The starting design was an antibody Fv modelled against a polyketide synthase, of which the sequence used may represent a single domain.

Target sequence: MTDRTVDVRVSGEDIERWLMERVSYYLETAVGEIDPGVSLAEYGLESVYAFALCGDIEDKLGVTVEPTLVWDVDTVAALTVHLTGLVAELPSA

Starting design: VH: QVQLVQSGAEVKKPGASVKVSCKASGYTFTDGHMNWVRQAPGQGLEWMGEISAITGFAYYDEKFQGRVTMTRDTSISTAYMELSRLRSDDTAVYYCARLRFSVKRSDEYWGQGTTVTVSS VL: DIQMTQSPSFLSASVGDRVTITCRASQSISNFLAWYQQKPEKAPKRLIYKASTLQSGVPSRFSGSGSGTEFTLTISSLQPEDFATYYCQQYMSYPWTFGQGTKLEIK

Predicted starting complex, target first:
Amino acid sequence: MTDRTVDVRVSGEDIERWLMERVSYYLETAVGEIDPGVSLAEYGLESVYAFALCGDIEDKLGVTVEPTLVWDVDTVAALTVHLTGLVAELPSA
Amino acid sequence: QVQLVQSGAEVKKPGASVKVSCKASGYTFTDGHMNWVRQAPGQGLEWMGEISAITGFAYYDEKFQGRVTMTRDTSISTAYMELSRLRSDDTAVYYCARLRFSVKRSDEYWGQGTTVTVSS
Amino acid sequence: DIQMTQSPSFLSASVGDRVTITCRASQSISNFLAWYQQKPEKAPKRLIYKASTLQSGVPSRFSGSGSGTEFTLTISSLQPEDFATYYCQQYMSYPWTFGQGTKLEIK
Repeated sequence: MTDRTVDVRVSGEDIERWLMERVSYYLETAVGEIDPGVSLAEYGLESVYAFALCGDIEDKLGVTVEPTLVWDVDTVAALTVHLTGLVAELPSA
Repeated sequence: QVQLVQSGAEVKKPGASVKVSCKASGYTFTDGHMNWVRQAPGQGLEWMGEISAITGFAYYDEKFQGRVTMTRDTSISTAYMELSRLRSDDTAVYYCARLRFSVKRSDEYWGQGTTVTVSS
Repeated sequence: DIQMTQSPSFLSASVGDRVTITCRASQSISNFLAWYQQKPEKAPKRLIYKASTLQSGVPSRFSGSGSGTEFTLTISSLQPEDFATYYCQQYMSYPWTFGQGTKLEIK
């Protein structure tokens, strides 16, 4: 059940890959060590980096998110689904 | 007793497509990624990509760009890899693999492999 | 992409020998490297991950070392069942990449 749009917006695949890379960057680890379904709190993501990640998300995707996003939606998989939805709702030109 | 059971061998002509299945049992399928790795006769291992079982989003090596699609069906714990516009150099054994590398989650499982032969 | 280069490509040794296989990464991968053994017509089997952590069930004669760009797999006393091809693999960043392989024959 795949509903692909013809819009050139950032895809869910691109969002998930990017999140995996940003999370591994802040955790100083490899993408291969991060499971998309495991809580970021379990990996020990410090609050300063959770805030930084929210800023990275806004800069990368052009969305506005609550500064608590990463705690409330705290797996890469859940963040990806949430952000894909936000990107899909952005006004297009 | 984790198992990854792949679909059977395929013989294809150039230009065709092949879809290989990988049925998982003995673990929570939505927990992590499924990887696809191939190996041409007498050659090394080649990572093709992975799919997140929970989201269904996949990341591919650019060598397969535009020709590979990875999907999954969580209701039957099965991952799929489809390769289109087959060429003779796509002749290989195709493996699915669950590969985790953290000390806390270091499980490793491979399917038995699916031989795909592309010949005119 | 991070290239992984193994040496030697082919190795012949006797039972009881100490064998060393080398893997070099084209850029630093810290210690995010795995080693696999593959026997003919079988799926690969991971021996080591995180450069030096032994996978459960792997005999202690296997060990790994290294960090950054240079890594080694050592078999301290070669056994007949160690005839296989060995691969290194980085998992630091996408896409994941394997070395070309080292085929080990027992004399």

All structures and binding outcomes described here were computed by a predictive model, and none was measured. Residues are numbered sequentially along each chain, not by an antibody scheme.

VL lay against the target stretch from Thr29 to Glu33, hydrogen bonding to the backbone at Val31 and Gly32. The second VH loop, CDR-H2, covered a helical surface that included target Gly12, Glu16 and Thr80. Basic side chains in CDR-H3 formed salt bridges with target Asp35 and Glu42.

## Mutant 1: VL Tyr94

Changing VL tyrosine 94 to phenylalanine weakened predicted binding relative to the starting design. This CDR-L3 tyrosine had rested against target Arg17 and Val31, whereas the mutant could not be placed reliably. Only the hydroxyl was removed, suggesting that the ring's polar tip mattered, although the contacts did not show how.

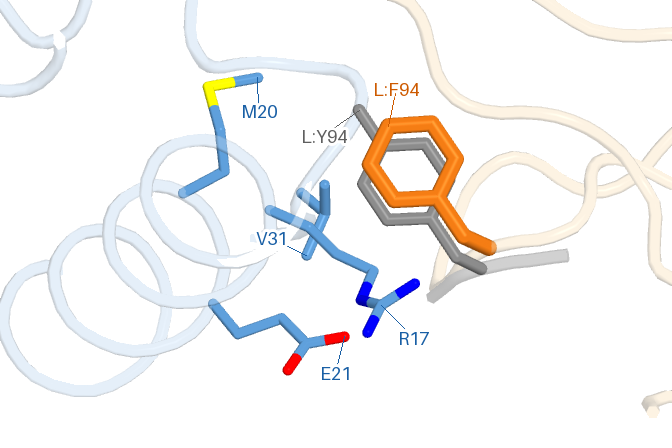
VL tyrosine 94 to phenylalanine near target Arg17 and Val31, with the old side chain gray, the new one orange and target residues blue. In every panel, a dashed line is a polar contact in that particular model; the text follows the consensus of the predictions, so the two can differ.

## Mutant 2: VH Thr55

VH threonine 55 to isoleucine came out behind the starting design in the prediction. The threonine, in CDR-H2, had hydrogen bonded to target Glu16 and touched Ala77. The mutant's position was uncertain, but isoleucine has no hydroxyl to offer a carboxylate, which probably explains the decline.

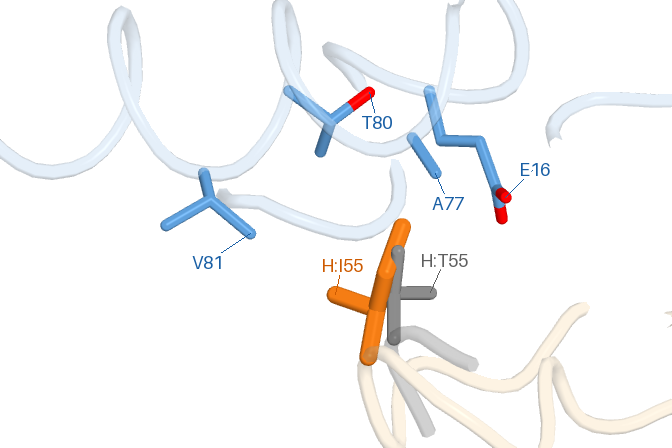
VH threonine 55 to isoleucine, with target Glu16, Ala77, Thr80 and Val81.

## Mutant 3: VL Phe32

With VL phenylalanine 32 changed to leucine, predicted binding was far weaker than at the start. The CDR-L1 ring had spanned target Thr29, Ala30 and Glu33, and no dependable arrangement emerged without it. A smaller, branched side chain may not cover this stretch as a flat ring does.

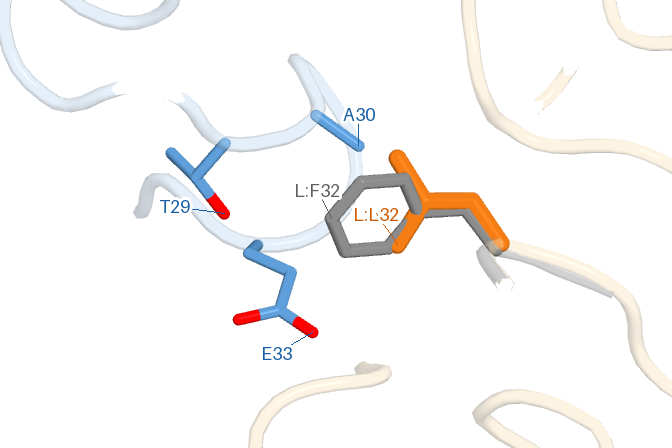
VL phenylalanine 32 to leucine, overlaid on the earlier pose beside target Thr29, Ala30 and Glu33.

## Mutant 4: VH Ile54

Editing VH isoleucine 54 to alanine strengthened predicted binding, and this mutant became the best design so far. Both side chains merely grazed target Ala77 from CDR-H2. Elsewhere, VH Asp31 gained contact and a backbone hydrogen bond with target Gly37 and no longer sat near the like charge of Asp35. Trimming the side chain may have let the neighbouring loop settle more favorably.

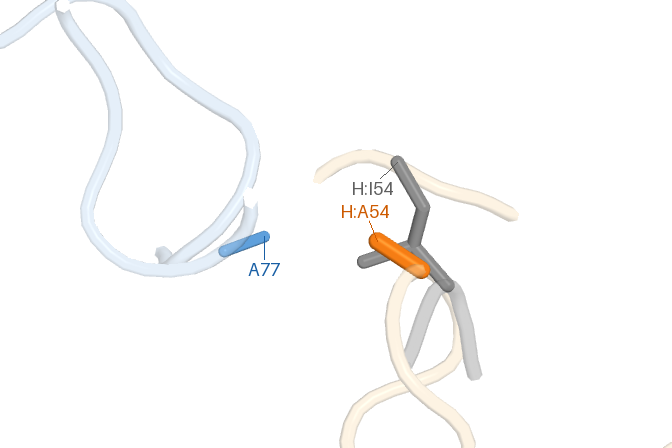
VH isoleucine 54 to alanine, beside target Ala77.

## Mutant 5: VL Trp96

VL tryptophan 96 to tyrosine fell behind the best design so far in the prediction. The CDR-L3 tryptophan had pressed against target Gly32, while tyrosine only brushed Val31 and Gly32. VL Tyr91 and Met92 lost their backbone hydrogen bonds to the target, and CDR-H2 gained contacts with target Glu16. In this background, the Fv seemed to lean toward VH at the expense of VL.

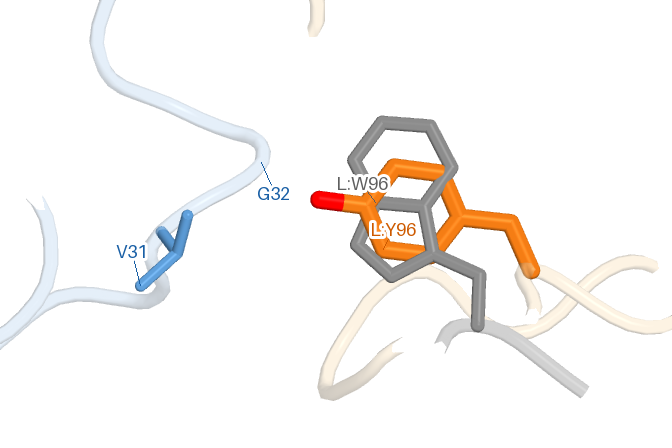
VL tryptophan 96 to tyrosine, with target Val31 and Gly32.

## Mutant 6: VH Ser52

Predicted binding became much weaker when VH serine 52 was changed to tryptophan. The CDR-H2 serine had hydrogen bonded to target Glu16, and the mutant had no well-defined placement. The bulky indole probably both removed that bond and crowded a space suited to a small residue.

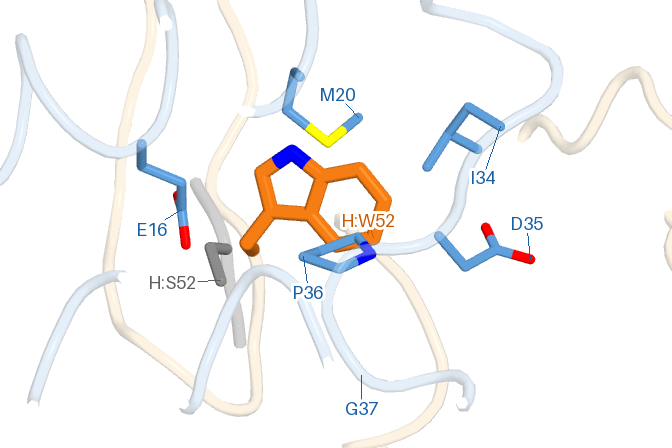
VH serine 52 to tryptophan, superimposed on the earlier pose near target Glu16, Met20 and Pro36.

## Mutant 7: VH Phe57

VH phenylalanine 57 to glutamate came out far behind in the prediction. The CDR-H2 ring had lain across target Gly12, Glu13 and Thr80, but the mutant complex could not be modelled with confidence. Glutamate gave up a broad nonpolar face and would presumably be repelled by target Glu13 and Glu16.

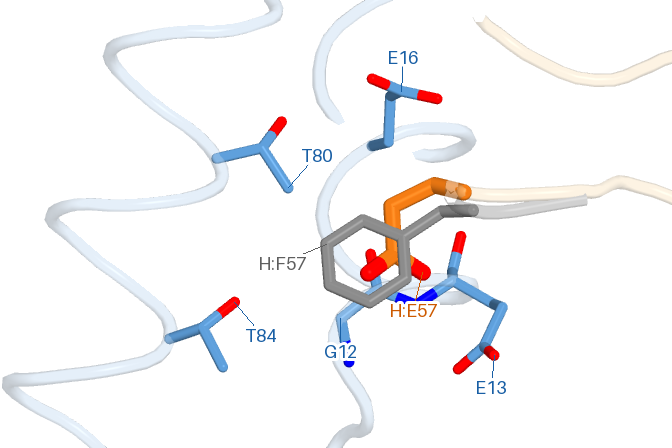
VH phenylalanine 57 to glutamate, laid onto the earlier pose with target Gly12, Glu13, Glu16 and Thr80.

## Mutant 8: VH His33

Changing VH histidine 33 to threonine gave stronger predicted binding, and the edit was carried forward alongside VH Ala54. In the preceding best design, this CDR-H1 histidine had touched target Met20 and Pro36. Threonine kept only the Pro36 contact, while VH Thr55 gained close contact with target Glu16. The smaller residue may have allowed CDR-H2 to fit more snugly.

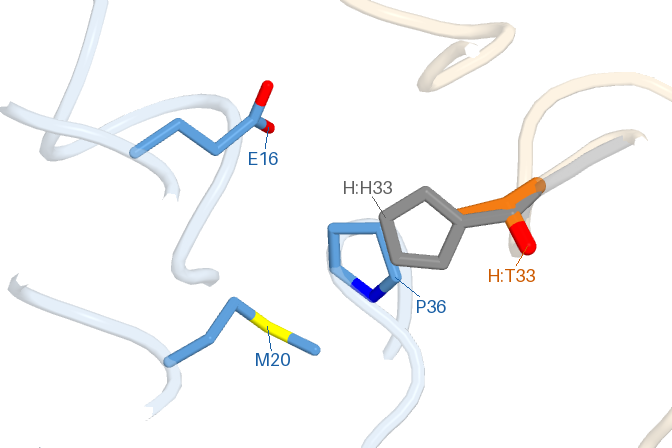
VH histidine 33 to threonine, among target Glu16, Met20 and Pro36.

## Mutant 9: VH Phe57

VH phenylalanine 57 to tyrosine left predicted binding about level with the best design so far and was not kept. Both rings covered target Gly12, Glu13 and Thr80. The aromatic face apparently did the work, with the added hydroxyl tolerated but bringing no clear benefit.

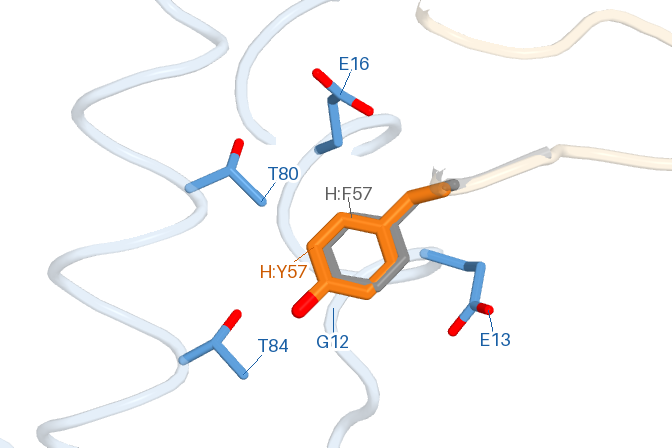
VH phenylalanine 57 to tyrosine, with target Gly12, Glu13 and Thr80.

## Mutant 10: VL Tyr91

The edit of VL tyrosine 91 to leucine made predicted binding far weaker. This CDR-L3 tyrosine had contacted target Ala30 and Gly32 and bonded to Gly32 backbone to backbone. Leucine held no consistent contact, and VL Met92 lost its bond to target Val31. CDR-H3 rearranged its contacts, with VH Arg98 replacing Arg100 opposite target Asp35. The ring probably helped hold the CDR-L3 backbone in position.

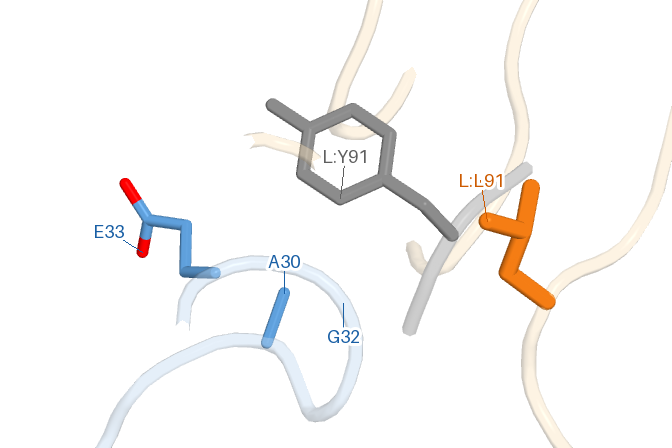
VL tyrosine 91 to leucine, beside target Ala30, Gly32 and Glu33.

## Mutant 11: VH Phe57

Changing VH phenylalanine 57 to threonine put the mutant far behind in the prediction. Where the ring had covered target Gly12, Glu13 and Thr80, threonine yielded no trustworthy arrangement. Because threonine is uncharged, this suggested that losing the ring was costly even without charge repulsion.

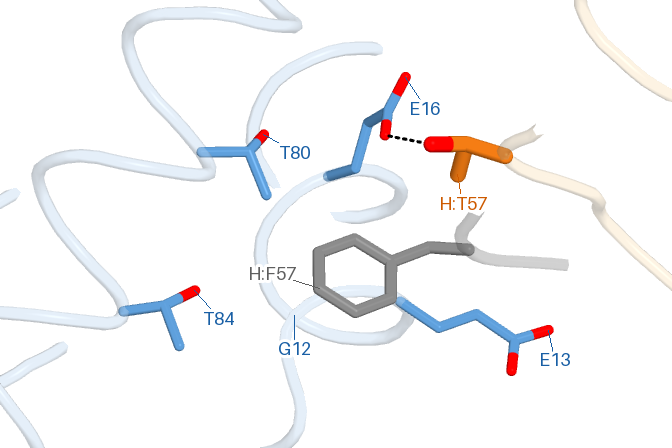
VH phenylalanine 57 to threonine, near target Gly12, Glu13 and Thr80.

## Mutant 12: VH Phe57

For VH phenylalanine 57 to isoleucine, predicted binding was much weaker. Isoleucine still met target Gly12 and Glu13 but did not reach Thr80, and VH Thr55 lost its close packing with target Glu16. Hydrophobicity alone appeared insufficient, and a flat ring may better fit the helix surface that glycine leaves exposed.

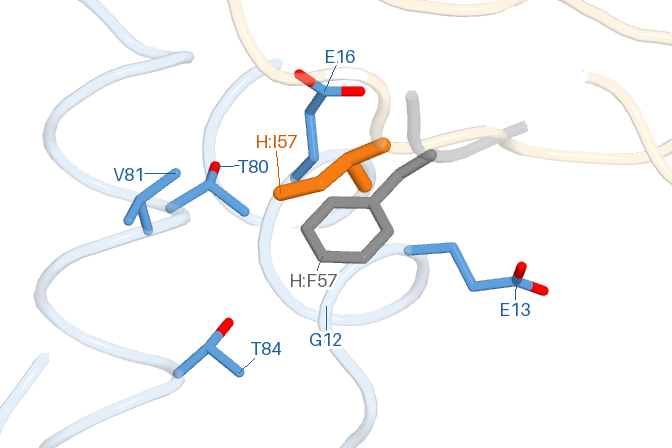
VH phenylalanine 57 to isoleucine, with target Gly12, Glu13, Glu16 and Thr80.

## Mutant 13: VH Arg105

VH arginine 105 to histidine made little difference to predicted binding, so arginine stayed. In CDR-H3 it had touched target Val38 and formed a salt bridge with Glu42. Histidine instead hydrogen bonded to Glu42, and VH Asp31 lost contact with target Val38. A polar partner for that carboxylate may have been enough.

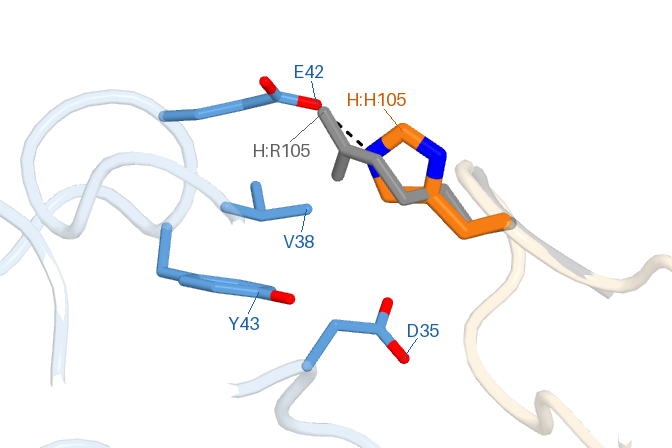
VH arginine 105 to histidine, near target Val38 and Glu42.

## Mutant 14: VL Met92

Predicted binding weakened on changing VL methionine 92 to aspartate. The backbone hydrogen bond from this CDR-L3 position to target Val31 persisted, so the contacts did not explain the result. An added negative charge might be unwelcome near such an acidic target.

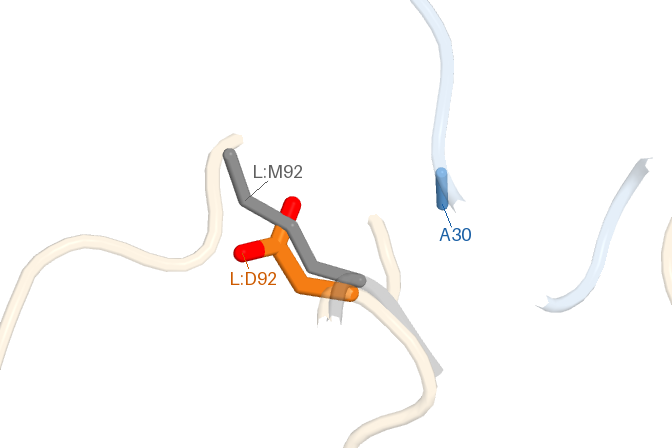
VL methionine 92 to aspartate, beside target Ala30.

## Mutant 15: VL Met92

VL methionine 92 to serine came out behind in the prediction. The backbone bond to target Val31 disappeared, leaving serine only skimming Ala30 and Val31. VL Tyr91 also lost contact with target Ala30, although VH Tyr59 gained a hydrogen bond to target Arg17. Since both short polar replacements fared worse, methionine's longer nonpolar side chain may have helped seat the loop.

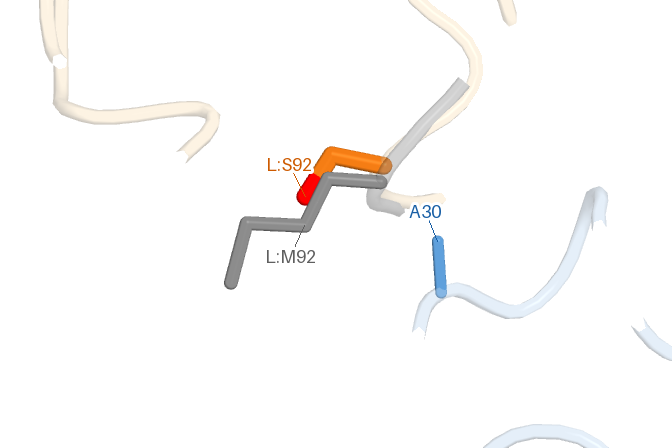
VL methionine 92 to serine, beside target Ala30.

## Mutant 16: VL Phe32

With VL phenylalanine 32 changed to tryptophan, predicted binding was essentially unchanged, and phenylalanine was retained. The larger ring covered the same target residues, Thr29, Ala30 and Glu33, while VL Lys50 lost its salt bridge to Glu33. Taken with the leucine mutant, this suggested a need for an aromatic face, with no net reward for extra size.

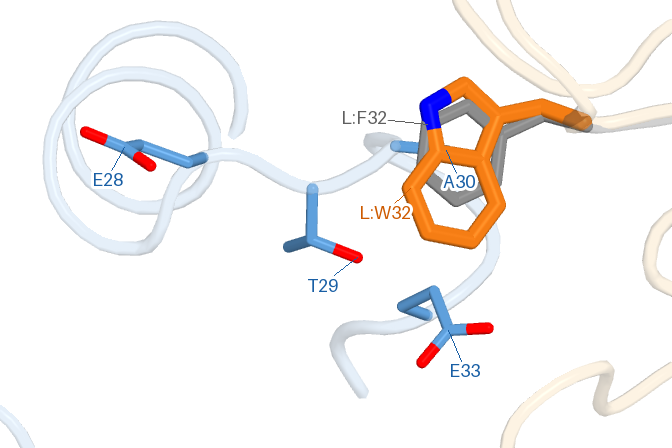
VL phenylalanine 32 to tryptophan, with target Thr29, Ala30 and Glu33.

## Mutant 17: VL Trp96

VL tryptophan 96 to tyrosine, now made in the design carrying VH Thr33, came out ahead in the prediction and was kept. Tryptophan had contacted only target Gly32, whereas tyrosine lay against Val31 and Gly32 and hydrogen bonded to the Gly32 backbone. The same edit had fallen behind in mutant 5, which differed only in having histidine at VH position 33. Threonine there may have permitted a seating that brought the tyrosine hydroxyl within reach.

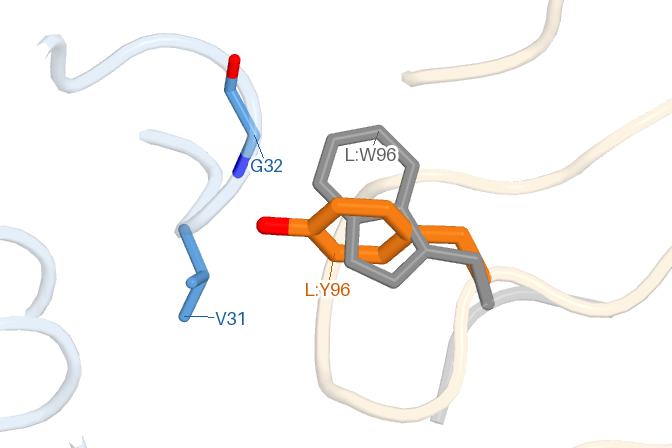
VL tryptophan 96 to tyrosine, near target Val31 and Gly32.

## The resulting design

The best design overall combined VH isoleucine 54 to alanine, VH histidine 33 to threonine and VL tryptophan 96 to tyrosine. Its predicted binding was far stronger than that of the starting design, and its interface was modelled with confidence.

Final design: VH: QVQLVQSGAEVKKPGASVKVSCKASGYTFTDGTMNWVRQAPGQGLEWMGEISAATGFAYYDEKFQGRVTMTRDTSISTAYMELSRLRSDDTAVYYCARLRFSVKRSDEYWGQGTTVTVSS VL: DIQMTQSPSFLSASVGDRVTITCRASQSISNFLAWYQQKPEKAPKRLIYKASTLQSGVPSRFSGSGSGTEFTLTISSLQPEDFATYYCQQYMSYPYTFGQGTKLEIK

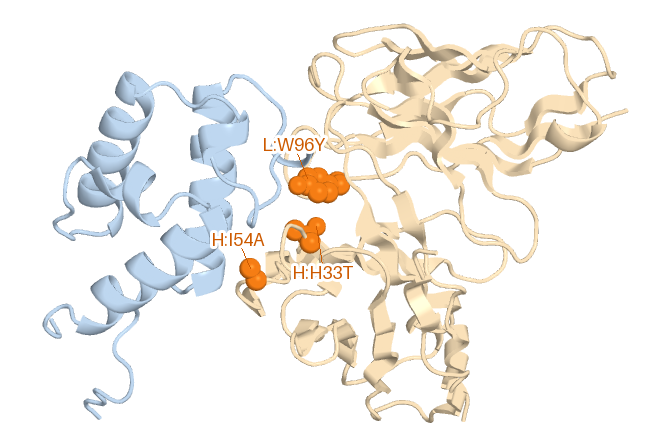
The whole final complex, with the target pale blue, the binder pale orange and side chains that differ from the start as orange spheres.

The predictions favored aromatic side chains over the target surfaces around Gly12 and Gly32. VH position 57 accepted phenylalanine or tyrosine, and VL position 32 accepted phenylalanine or tryptophan. In CDR-L3, Tyr91, Met92 and Tyr94 were preferred to the replacements tried, with the first two bonding to the target backbone. Tyrosine at VL position 96 was favored only alongside VH Thr33.

Around target Glu16, Pro36 and Ala77, the predictions favored small VH residues: hydroxyl-bearing Ser52 and Thr55 to bond with Glu16, and compact Thr33 and Ala54 nearby. Basic residues met the target's acidic Glu33, Asp35 and Glu42, although histidine served about as well as arginine at VH position 105. On these predictions, the changes to avoid were removing the rings at VH 57, VL 32 or VL 91, losing the hydroxyl at VH 55 or VL 94, adding bulk at VH 52, and placing a short polar residue at VL 92.